# Antibody contacts on a DUF2007 domain-containing protein

The target was a DUF2007 domain-containing protein from Bacteroidota, or possibly one domain of it. Its site combined strands and loops with the edge of a helix.

Target sequence: MKNSDEITLLYTCSEIDAQVIKDMLEENQIGAMVINSMNSGLVAGFSGGLQGIESKVFVAEKDIDKAKEILEEFKNSLSTES

The binder was an antibody Fv, with heavy (HC) and light (LC) chains each numbered sequentially.

Starting design: VH: DVQLQESGPSLVKPSQTLSLTCSVTGDSKSSDIWSWIRKFPGNRLEYMGFVTDSNLLYYNPSLKSRISITRDTSKNQYYLDLNSVTTEDTATYYCANDQFDYWGQGTLVTVSA VL: DIVLTQSPATLSVTPGNSVSLSCRASQSVDKDLHWYQQKSHESPRLLIKYASQLESGIPSRFSGSGSGTDFTLSINSVETEDFGMYFCQQAEDLPLTFGGGTKLEIK

The two are predicted to dock like this:
Amino acid sequence: MKNSDEITLLYTCSEIDAQVIKDMLEENQIGAMVINSMNSGLVAGFSGGLQGIESKVFVAEKDIDKAKEILEEFKNSLSTES
Amino acid sequence: DVQLQESGPSLVKPSQTLSLTCSVTGDSKSSDIWSWIRKFPGNRLEYMGFVTDSNLLYYNPSLKSRISITRDTSKNQYYLDLNSVTTEDTATYYCANDQFDYWGQGTLVTVSA
Amino acid sequence: DIVLTQSPATLSVTPGNSVSLSCRASQSVDKDLHWYQQKSHESPRLLIKYASQLESGIPSRFSGSGSGTDFTLSINSVETEDFGMYFCQQAEDLPLTFGGGTKLEIK
Repeated sequence: MKNSDEITLLYTCSEIDAQVIKDMLEENQIGAMVINSMNSGLVAGFSGGLQGIESKVFVAEKDIDKAKEILEEFKNSLSTES
Repeated sequence: DVQLQESGPSLVKPSQTLSLTCSVTGDSKSSDIWSWIRKFPGNRLEYMGFVTDSNLLYYNPSLKSRISITRDTSKNQYYLDLNSVTTEDTATYYCANDQFDYWGQGTLVTVSA
Repeated sequence: DIVLTQSPATLSVTPGNSVSLSCRASQSVDKDLHWYQQKSHESPRLLIKYASQLESGIPSRFSGSGSGTDFTLSINSVETEDFGMYFCQQAEDLPLTFGGGTKLEIK
């Protein structure tokens, strides 16, 4: 039986965050890909924002539960506690 | 710039496995997703699947688990195996990078007794 | 699967005239629609990405428009090197799919 991944979206975020998440997934032996959205970005030759660029992180469905755990680790690493 | 080149046998018998290699040279680090596409006689193009450098795999359901895509990143080589072939698998096979702005030259594989 | 329907199947044109090629998707692909040229014995060549973005090195006589389900590739003042096959391709959803192609030939 062939190993075939059903691809599912894990998270949508900035390009920088997506790369960090991808690196964390790969360190845990989870394959991933990042697709950058270039929706109406050309619109923007002048548009309002850096936030016009978004990245989508995809993983295999079989890995989604573990990937979500790693995503929570990423989100917690962004927390600053005083 | 990246360069891709397909290689493998041009003639395969029915029921056997078609095996092809995509060799990538140049700036291969600018891409992460490596795809296989084939073109049938009559100009129909079919997306077959991809593998990423991190080993995420996707296969077109139309190939019903007959397909296997693997990689050897240390050699910058990506492999296509299509098993149980029939004459309907006769096509020109291409590999391409993630944005499909670089394609190999294509290799015609004929499936015939 | 998202079906892309290209029309016409064959388009005959005298060099110097302008043409438009149609690609229609069975469901919205937003702007994730790309155009390729393929001449005999060559691999596909990316012309237009994201419906309207001209790929580097492609002559400005090529342009693309549309979003959602209806897309057009336009060639102003067709040159003899433009004859060949043209394919649209969507990357909104897996599997990626291609249109059936339009053959551009000399009239």

All structures and outcomes here were computed, and none was measured. Each step was compared with the reference, the best design up to that point. Residues without an HC or LC label belong to the target.

## LC CDR1 and the HC CDR2 face

Step 1 changed LC Lys31 to Val, and predicted binding was unchanged. The CDR1 lysine had only grazed Ser40. Valine packed against it, apparently too small a gain to matter, so the starting design remained the reference.

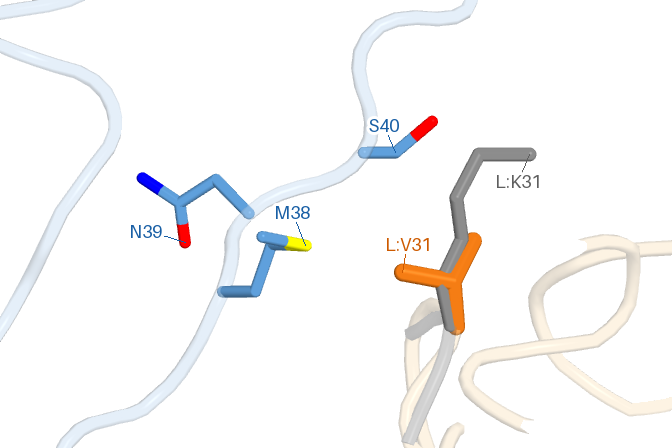
LC Lys31 to Val near Met38, Asn39 and Ser40, with the old binder overlaid on the new pose (old side chain gray, new orange, target residues blue). These views use one predicted model apiece and draw its polar contacts as dashes; the text counts only contacts that most of the models share.

Step 2 combined HC Phe50 to Val with HC Thr52 to Gly, and predicted affinity decreased. The phenylalanine had rested on Ile7 and Met33, while the threonine brushed Ala32 and Met33. The variant could not be placed reliably. Lost hydrophobic bulk or a looser CDR2 may have been responsible.

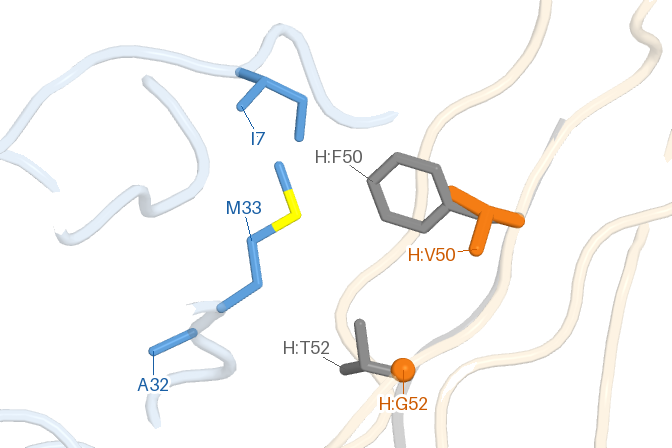
HC Phe50 to Val and HC Thr52 to Gly, overlaid on the earlier pose beside Ile7, Ala32 and Met33.

In step 3, HC Thr52 to Val alone was predicted to diminish binding. Valine made the same faint contacts, but the pose shifted and LC Lys31 met Met38. The contacts did not explain the loss; perhaps the threonine hydroxyl, missing from both valine and glycine, supported the loop.

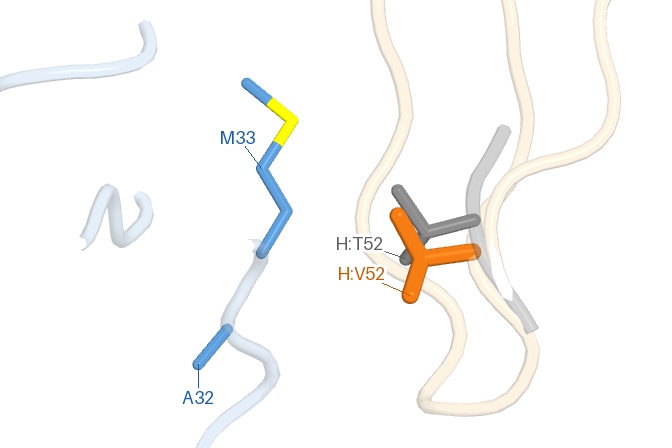
HC Thr52 to Val beside Ala32 and Met33.

With HC Leu56 to Tyr in step 4, predicted binding was reduced. Leucine had nestled among Ile7, Gly31, Ala32, Met33, Val59 and Ala60. No dependable pose emerged with tyrosine, suggesting that this nonpolar patch could not accommodate a large ring with a polar tip.

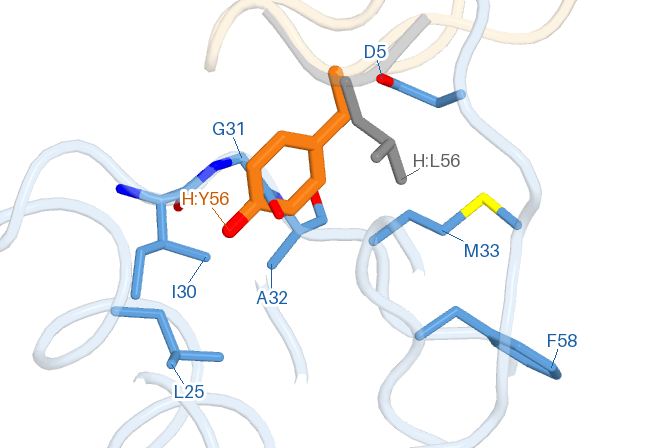
HC Leu56 to Tyr, overlaid on the earlier pose near Asp5, Gly31, Ala32 and Met33.

Step 5 paired HC Leu57 to Val with LC Leu96 to Tyr, and predicted binding improved. The leucine in HC CDR2 had formed a backbone hydrogen bond with Asp5. Valine kept it, added another with Ile7 and packed on Asp5 and Glu6, consistent with its preference for extended backbones. In CDR3, LC Tyr96 just reached Ile35, where leucine had made no lasting contact.

The pose shifted, bringing HC Thr52 against Met33, LC Lys31 against Met38 and LC Asp32 into a hydrogen bond with the Met38 backbone. Neither substitution could claim sole credit, and the pair became the reference.

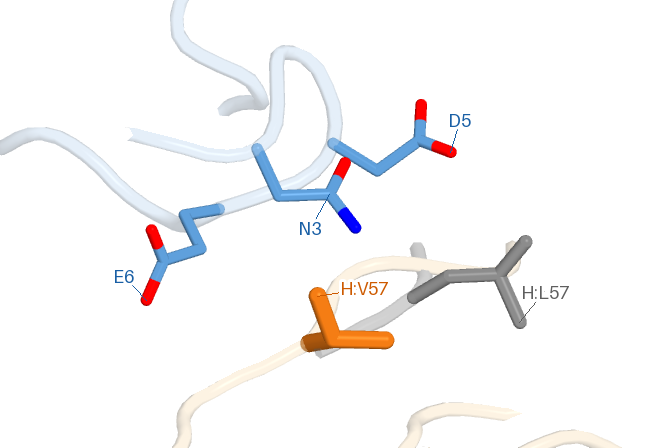
HC Leu57 to Val alongside Asn3, Asp5 and Glu6.

Step 6 changed HC Ser54 to Leu, HC Tyr58 to Lys, LC Asp32 to Asn and LC Tyr96 to Lys, and predicted affinity decreased sharply. HC Leu54 remained peripheral, HC Lys58 lay against Glu6 and Ile7, and HC Tyr59 gained a backbone hydrogen bond to Glu6. LC Asn32 kept the Met38 bond but lost packing on Ser37, while LC Lys96 no longer reached Ile35. HC Leu56 also left Val59, and LC Tyr50 left Ser37. Replacing two rings with charges near hydrophobic residues may have been costly, though no cause was isolated.

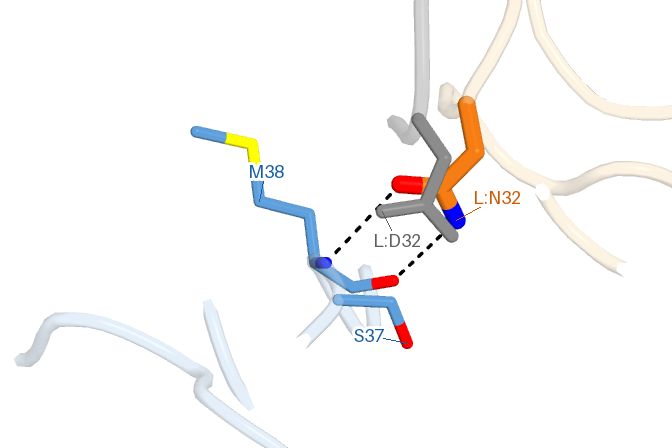
LC Asp32 to Asn beside Ser37 and Met38.

HC Leu56 to Asp, in step 7, was predicted to diminish binding. In a different pose, aspartate retained only the Ile7 contact and sat near the similarly charged Asp5. Together with the tyrosine result, this suggested a need for a medium-sized nonpolar side chain.

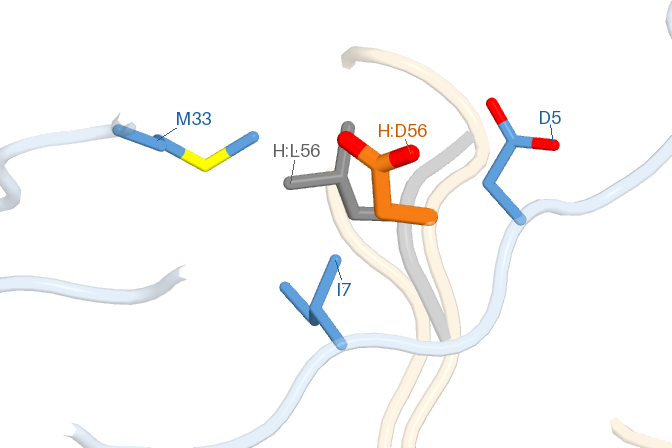
HC Leu56 to Asp near Asp5, Ile7 and Met33, with the old binder overlaid on the new pose.

Step 8, HC Ser54 to Gln, left predicted binding unchanged. Serine had skimmed Gly31 and Ala32, and the longer glutamine settled against Gly31. This edge seemed to offer room but little reward, and the step 5 reference stood.

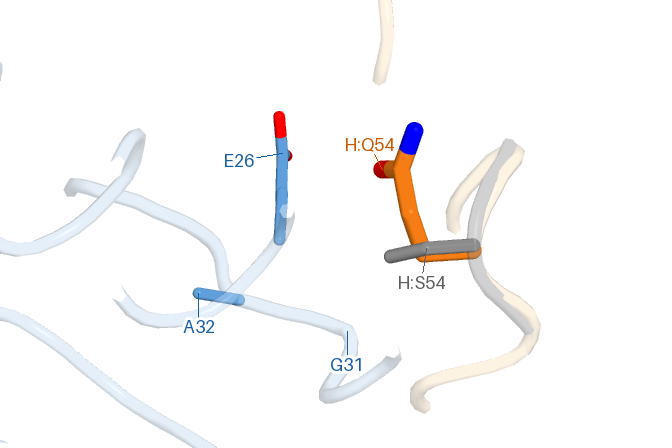
HC Ser54 to Gln near Glu26, Gly31 and Ala32.

## The LC loops and the interface rim

For LC Tyr96 to Ile in step 9, predicted affinity decreased. The light touch on Ile35 vanished and the pose moved. LC Asp30 reached Met38, but HC Thr52 left Met33, and LC Asp32 lost both its Ser37 packing and its Met38 hydrogen bond. The tyrosine ring probably helped orient the binder, a role that leucine, lysine and isoleucine may have filled less well.

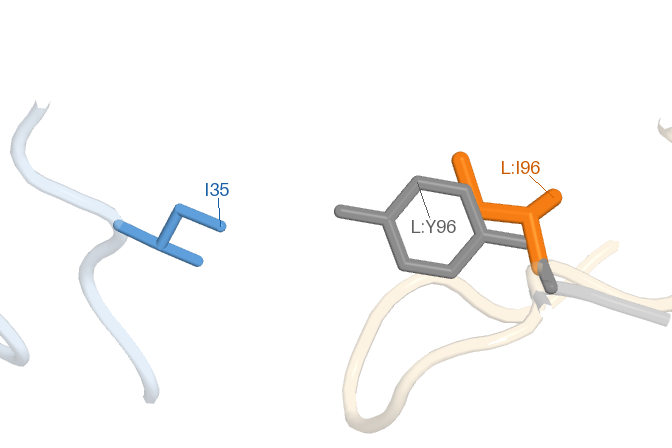
LC Tyr96 to Ile near Ile35.

Step 10 changed LC Leu94 to Phe, with predicted binding unchanged. Where the CDR3 leucine had grazed Ile7, phenylalanine covered Ile7, Met33 and Ile35. HC Ser54 hydrogen-bonded to Glu26, and HC Asp32 formed a salt bridge with Lys22 while approaching Glu26. That repulsion may have offset the gains, but the contacts gave no clear answer. The substitution was not kept.

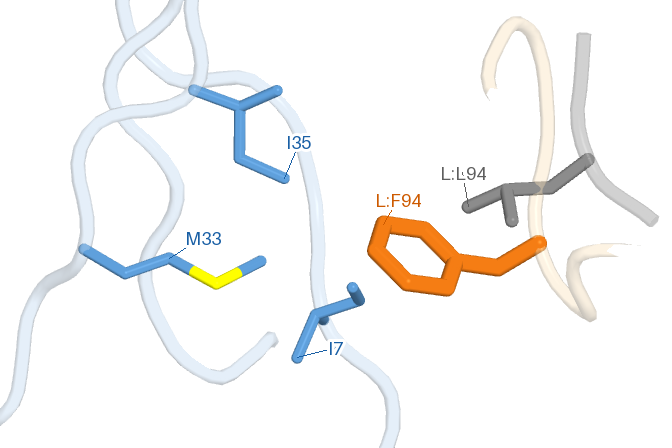
LC Leu94 to Phe beside Ile7, Met33 and Ile35.

Step 11 brought HC Ser28 to Pro, HC Asp32 to Pro, LC Asp32 to Asn and LC Gln53 to Thr, and predicted binding was reduced. Neither CDR1 proline engaged the target, removing the faint contacts of HC Asp32 with Lys22, Ala32 and Met33. LC Thr53 lost a marginal Met38 contact, although LC Asn32 packed on Ser37 and Met38 and kept its hydrogen bond. HC Asp53 paired with Lys22 but neared Glu26, to which HC Ser54 bonded. The prolines may have distorted their loop, though the substitutions could not be separated.

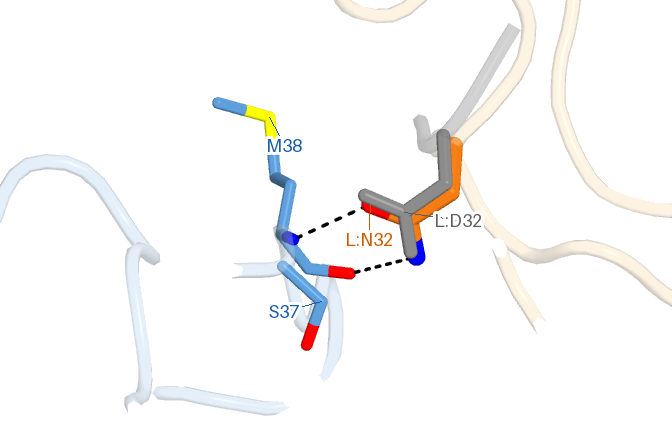
LC Asp32 to Asn next to Ser37 and Met38.

In step 12, LC Asp30 to Gly was predicted to boost binding. Aspartate had packed on Asn39 and hydrogen-bonded to the Ser40 backbone, whereas glycine only brushed Met38, Asn39 and Ser40. LC Tyr50 also lost Ser37 packing, so the contacts did not account for the gain. Greater CDR1 flexibility, or one less negative charge facing an acidic protein, might have helped. This became the reference.

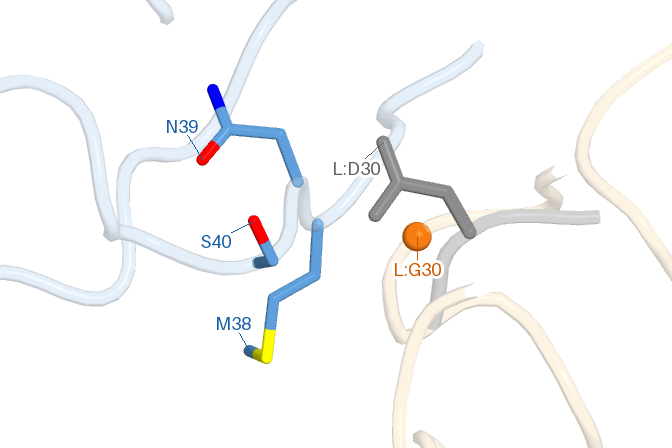
LC Asp30 to Gly beside Met38, Asn39 and Ser40.

Step 13 combined HC Ser54 to Glu, HC Tyr59 to His, LC Asp32 to Thr and LC Glu92 to Asp, leaving predicted binding unchanged. HC Glu54 packed on Gly31, and HC His59 replaced packing on Glu6 with a hydrogen bond, while HC Val57 lost its Glu6 contact. LC Thr32 traded packing on Met38 for an additional backbone bond, and LC Asp92 bonded to Ser37. The new polar contacts may merely have balanced lost packing and displaced water. None was carried forward.

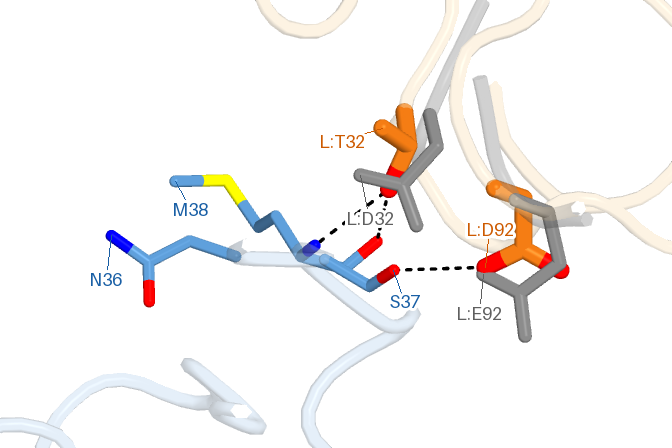
LC Asp32 to Thr and LC Glu92 to Asp near Asn36, Ser37 and Met38.

## The HC loops from Asp5 to Ile35

With HC Tyr59 to Thr in step 14, predicted affinity decreased. Threonine hydrogen-bonded to Glu6 through both backbone and side chain, but gave up the tyrosine's packing, and HC Val57 again left Glu6. Since histidine had been tolerated within a combination, a flat ring may have mattered more here than hydrogen bonds.

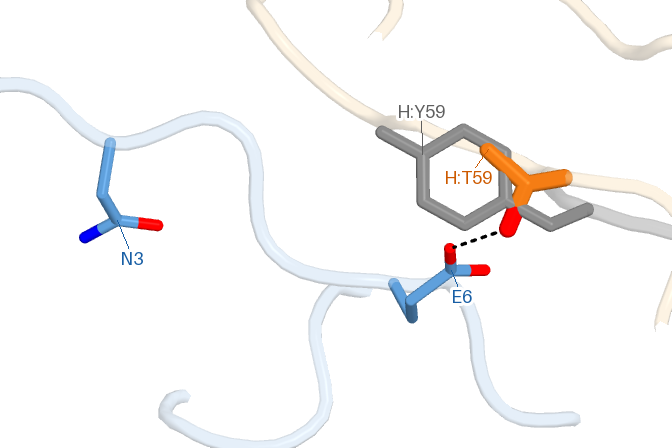
HC Tyr59 to Thr near Asn3 and Glu6.

Step 15, HC Asn55 to Leu with HC Tyr58 to Arg, was predicted to diminish binding. Leucine could not preserve the asparagine's hydrogen bond to Asp5, and arginine only skimmed Ile7, where tyrosine had packed. As the pose shifted, HC Ile33 left Met33, HC Phe50 left Ile7 and HC Val57 lost its Asp5 bond. HC Ser54 met Gly31, and HC Asp32 again paired with Lys22 close to Glu26. Either substitution could have unsettled the central contacts.

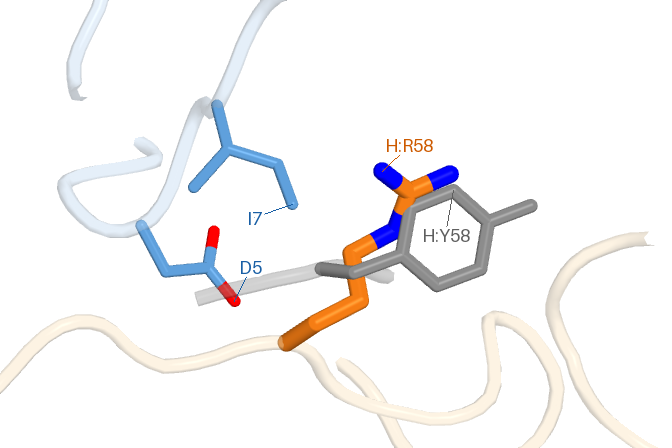
HC Tyr58 to Arg beside Asp5 and Ile7.

Step 16 changed HC Ile33 to Val, HC Ser54 to Gln, HC Tyr58 to Phe and HC Asp98 to Phe, and predicted binding improved. HC Val33 stayed on Met33 and HC Phe58 on Ile7. HC Gln54 packed on Gly31 and hydrogen-bonded to Glu26. In CDR3, HC Phe98 covered Met33 and Ile35 where aspartate had made no stable contact, while HC Leu56 released Met33. The new ring on nonpolar surface was a plausible contributor, especially as the glutamine alone had been neutral earlier, but it was never isolated. All four were kept.

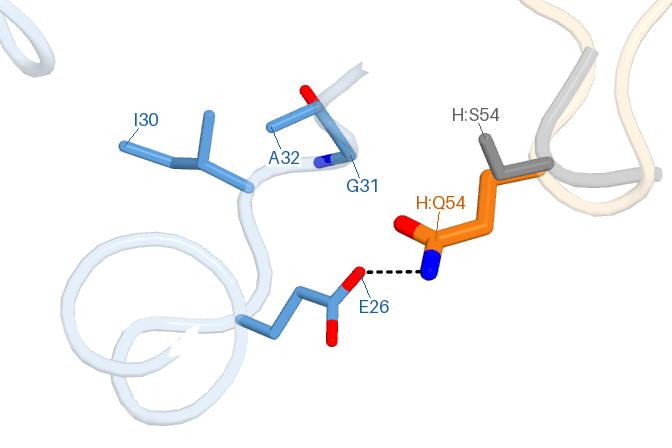
HC Ser54 to Gln near Glu26, Ile30, Gly31 and Ala32.

## The site as a whole

The step 16 design was the best overall, carrying the substitutions from steps 5, 12 and 16. Its modelled interface was confidently placed, and its predicted binding was greatly improved over the start.

Final design: VH: DVQLQESGPSLVKPSQTLSLTCSVTGDSKSSDVWSWIRKFPGNRLEYMGFVTDQNLVFYNPSLKSRISITRDTSKNQYYLDLNSVTTEDTATYYCANFQFDYWGQGTLVTVSA VL: DIVLTQSPATLSVTPGNSVSLSCRASQSVGKDLHWYQQKSHESPRLLIKYASQLESGIPSRFSGSGSGTDFTLSINSVETEDFGMYFCQQAEDLPYTFGGGTKLEIK

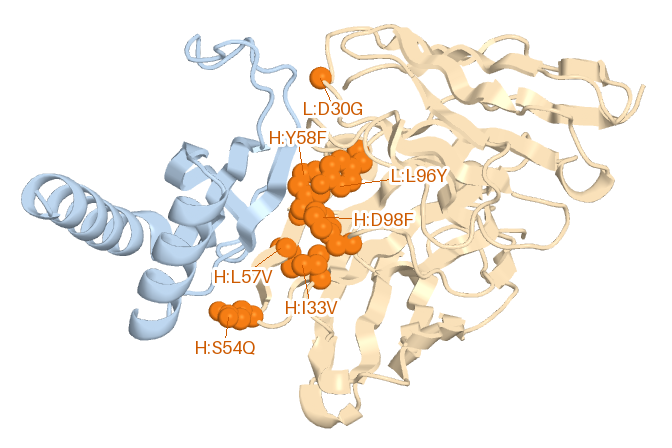
The final complex, with the target pale blue, the binder pale orange and side chains differing from the start shown as orange spheres.

The predictions favored hydrophobic cover over Ile7, Met33 and Ile35, supplied by HC Val33 and the rings of HC Phe50, Phe58 and Phe98. They favored a medium-sized aliphatic residue, HC Leu56, against Ile7, Gly31, Ala32 and Val59. Next to it, HC Val57 paired with the backbone of Asp5 and Ile7, and HC Tyr59 laid a ring on Glu6. Met38 was held by LC Tyr50 and by packing and hydrogen bonds from LC Lys31 and Asp32. HC Thr52, LC Tyr96 and LC Gly30 were preferred despite modest direct contact, while HC position 54 tolerated polar side chains.

The predictions argued against tyrosine or aspartate at HC position 56 and against losing the rings at HC position 59 or LC position 96. Less certainly, since they came in combinations, they disfavored a smaller residue at HC position 50, a positive charge at HC position 58 and prolines in HC CDR1. Extra hydrogen bonds or a salt bridge to Lys22 were no assurance of better predicted binding.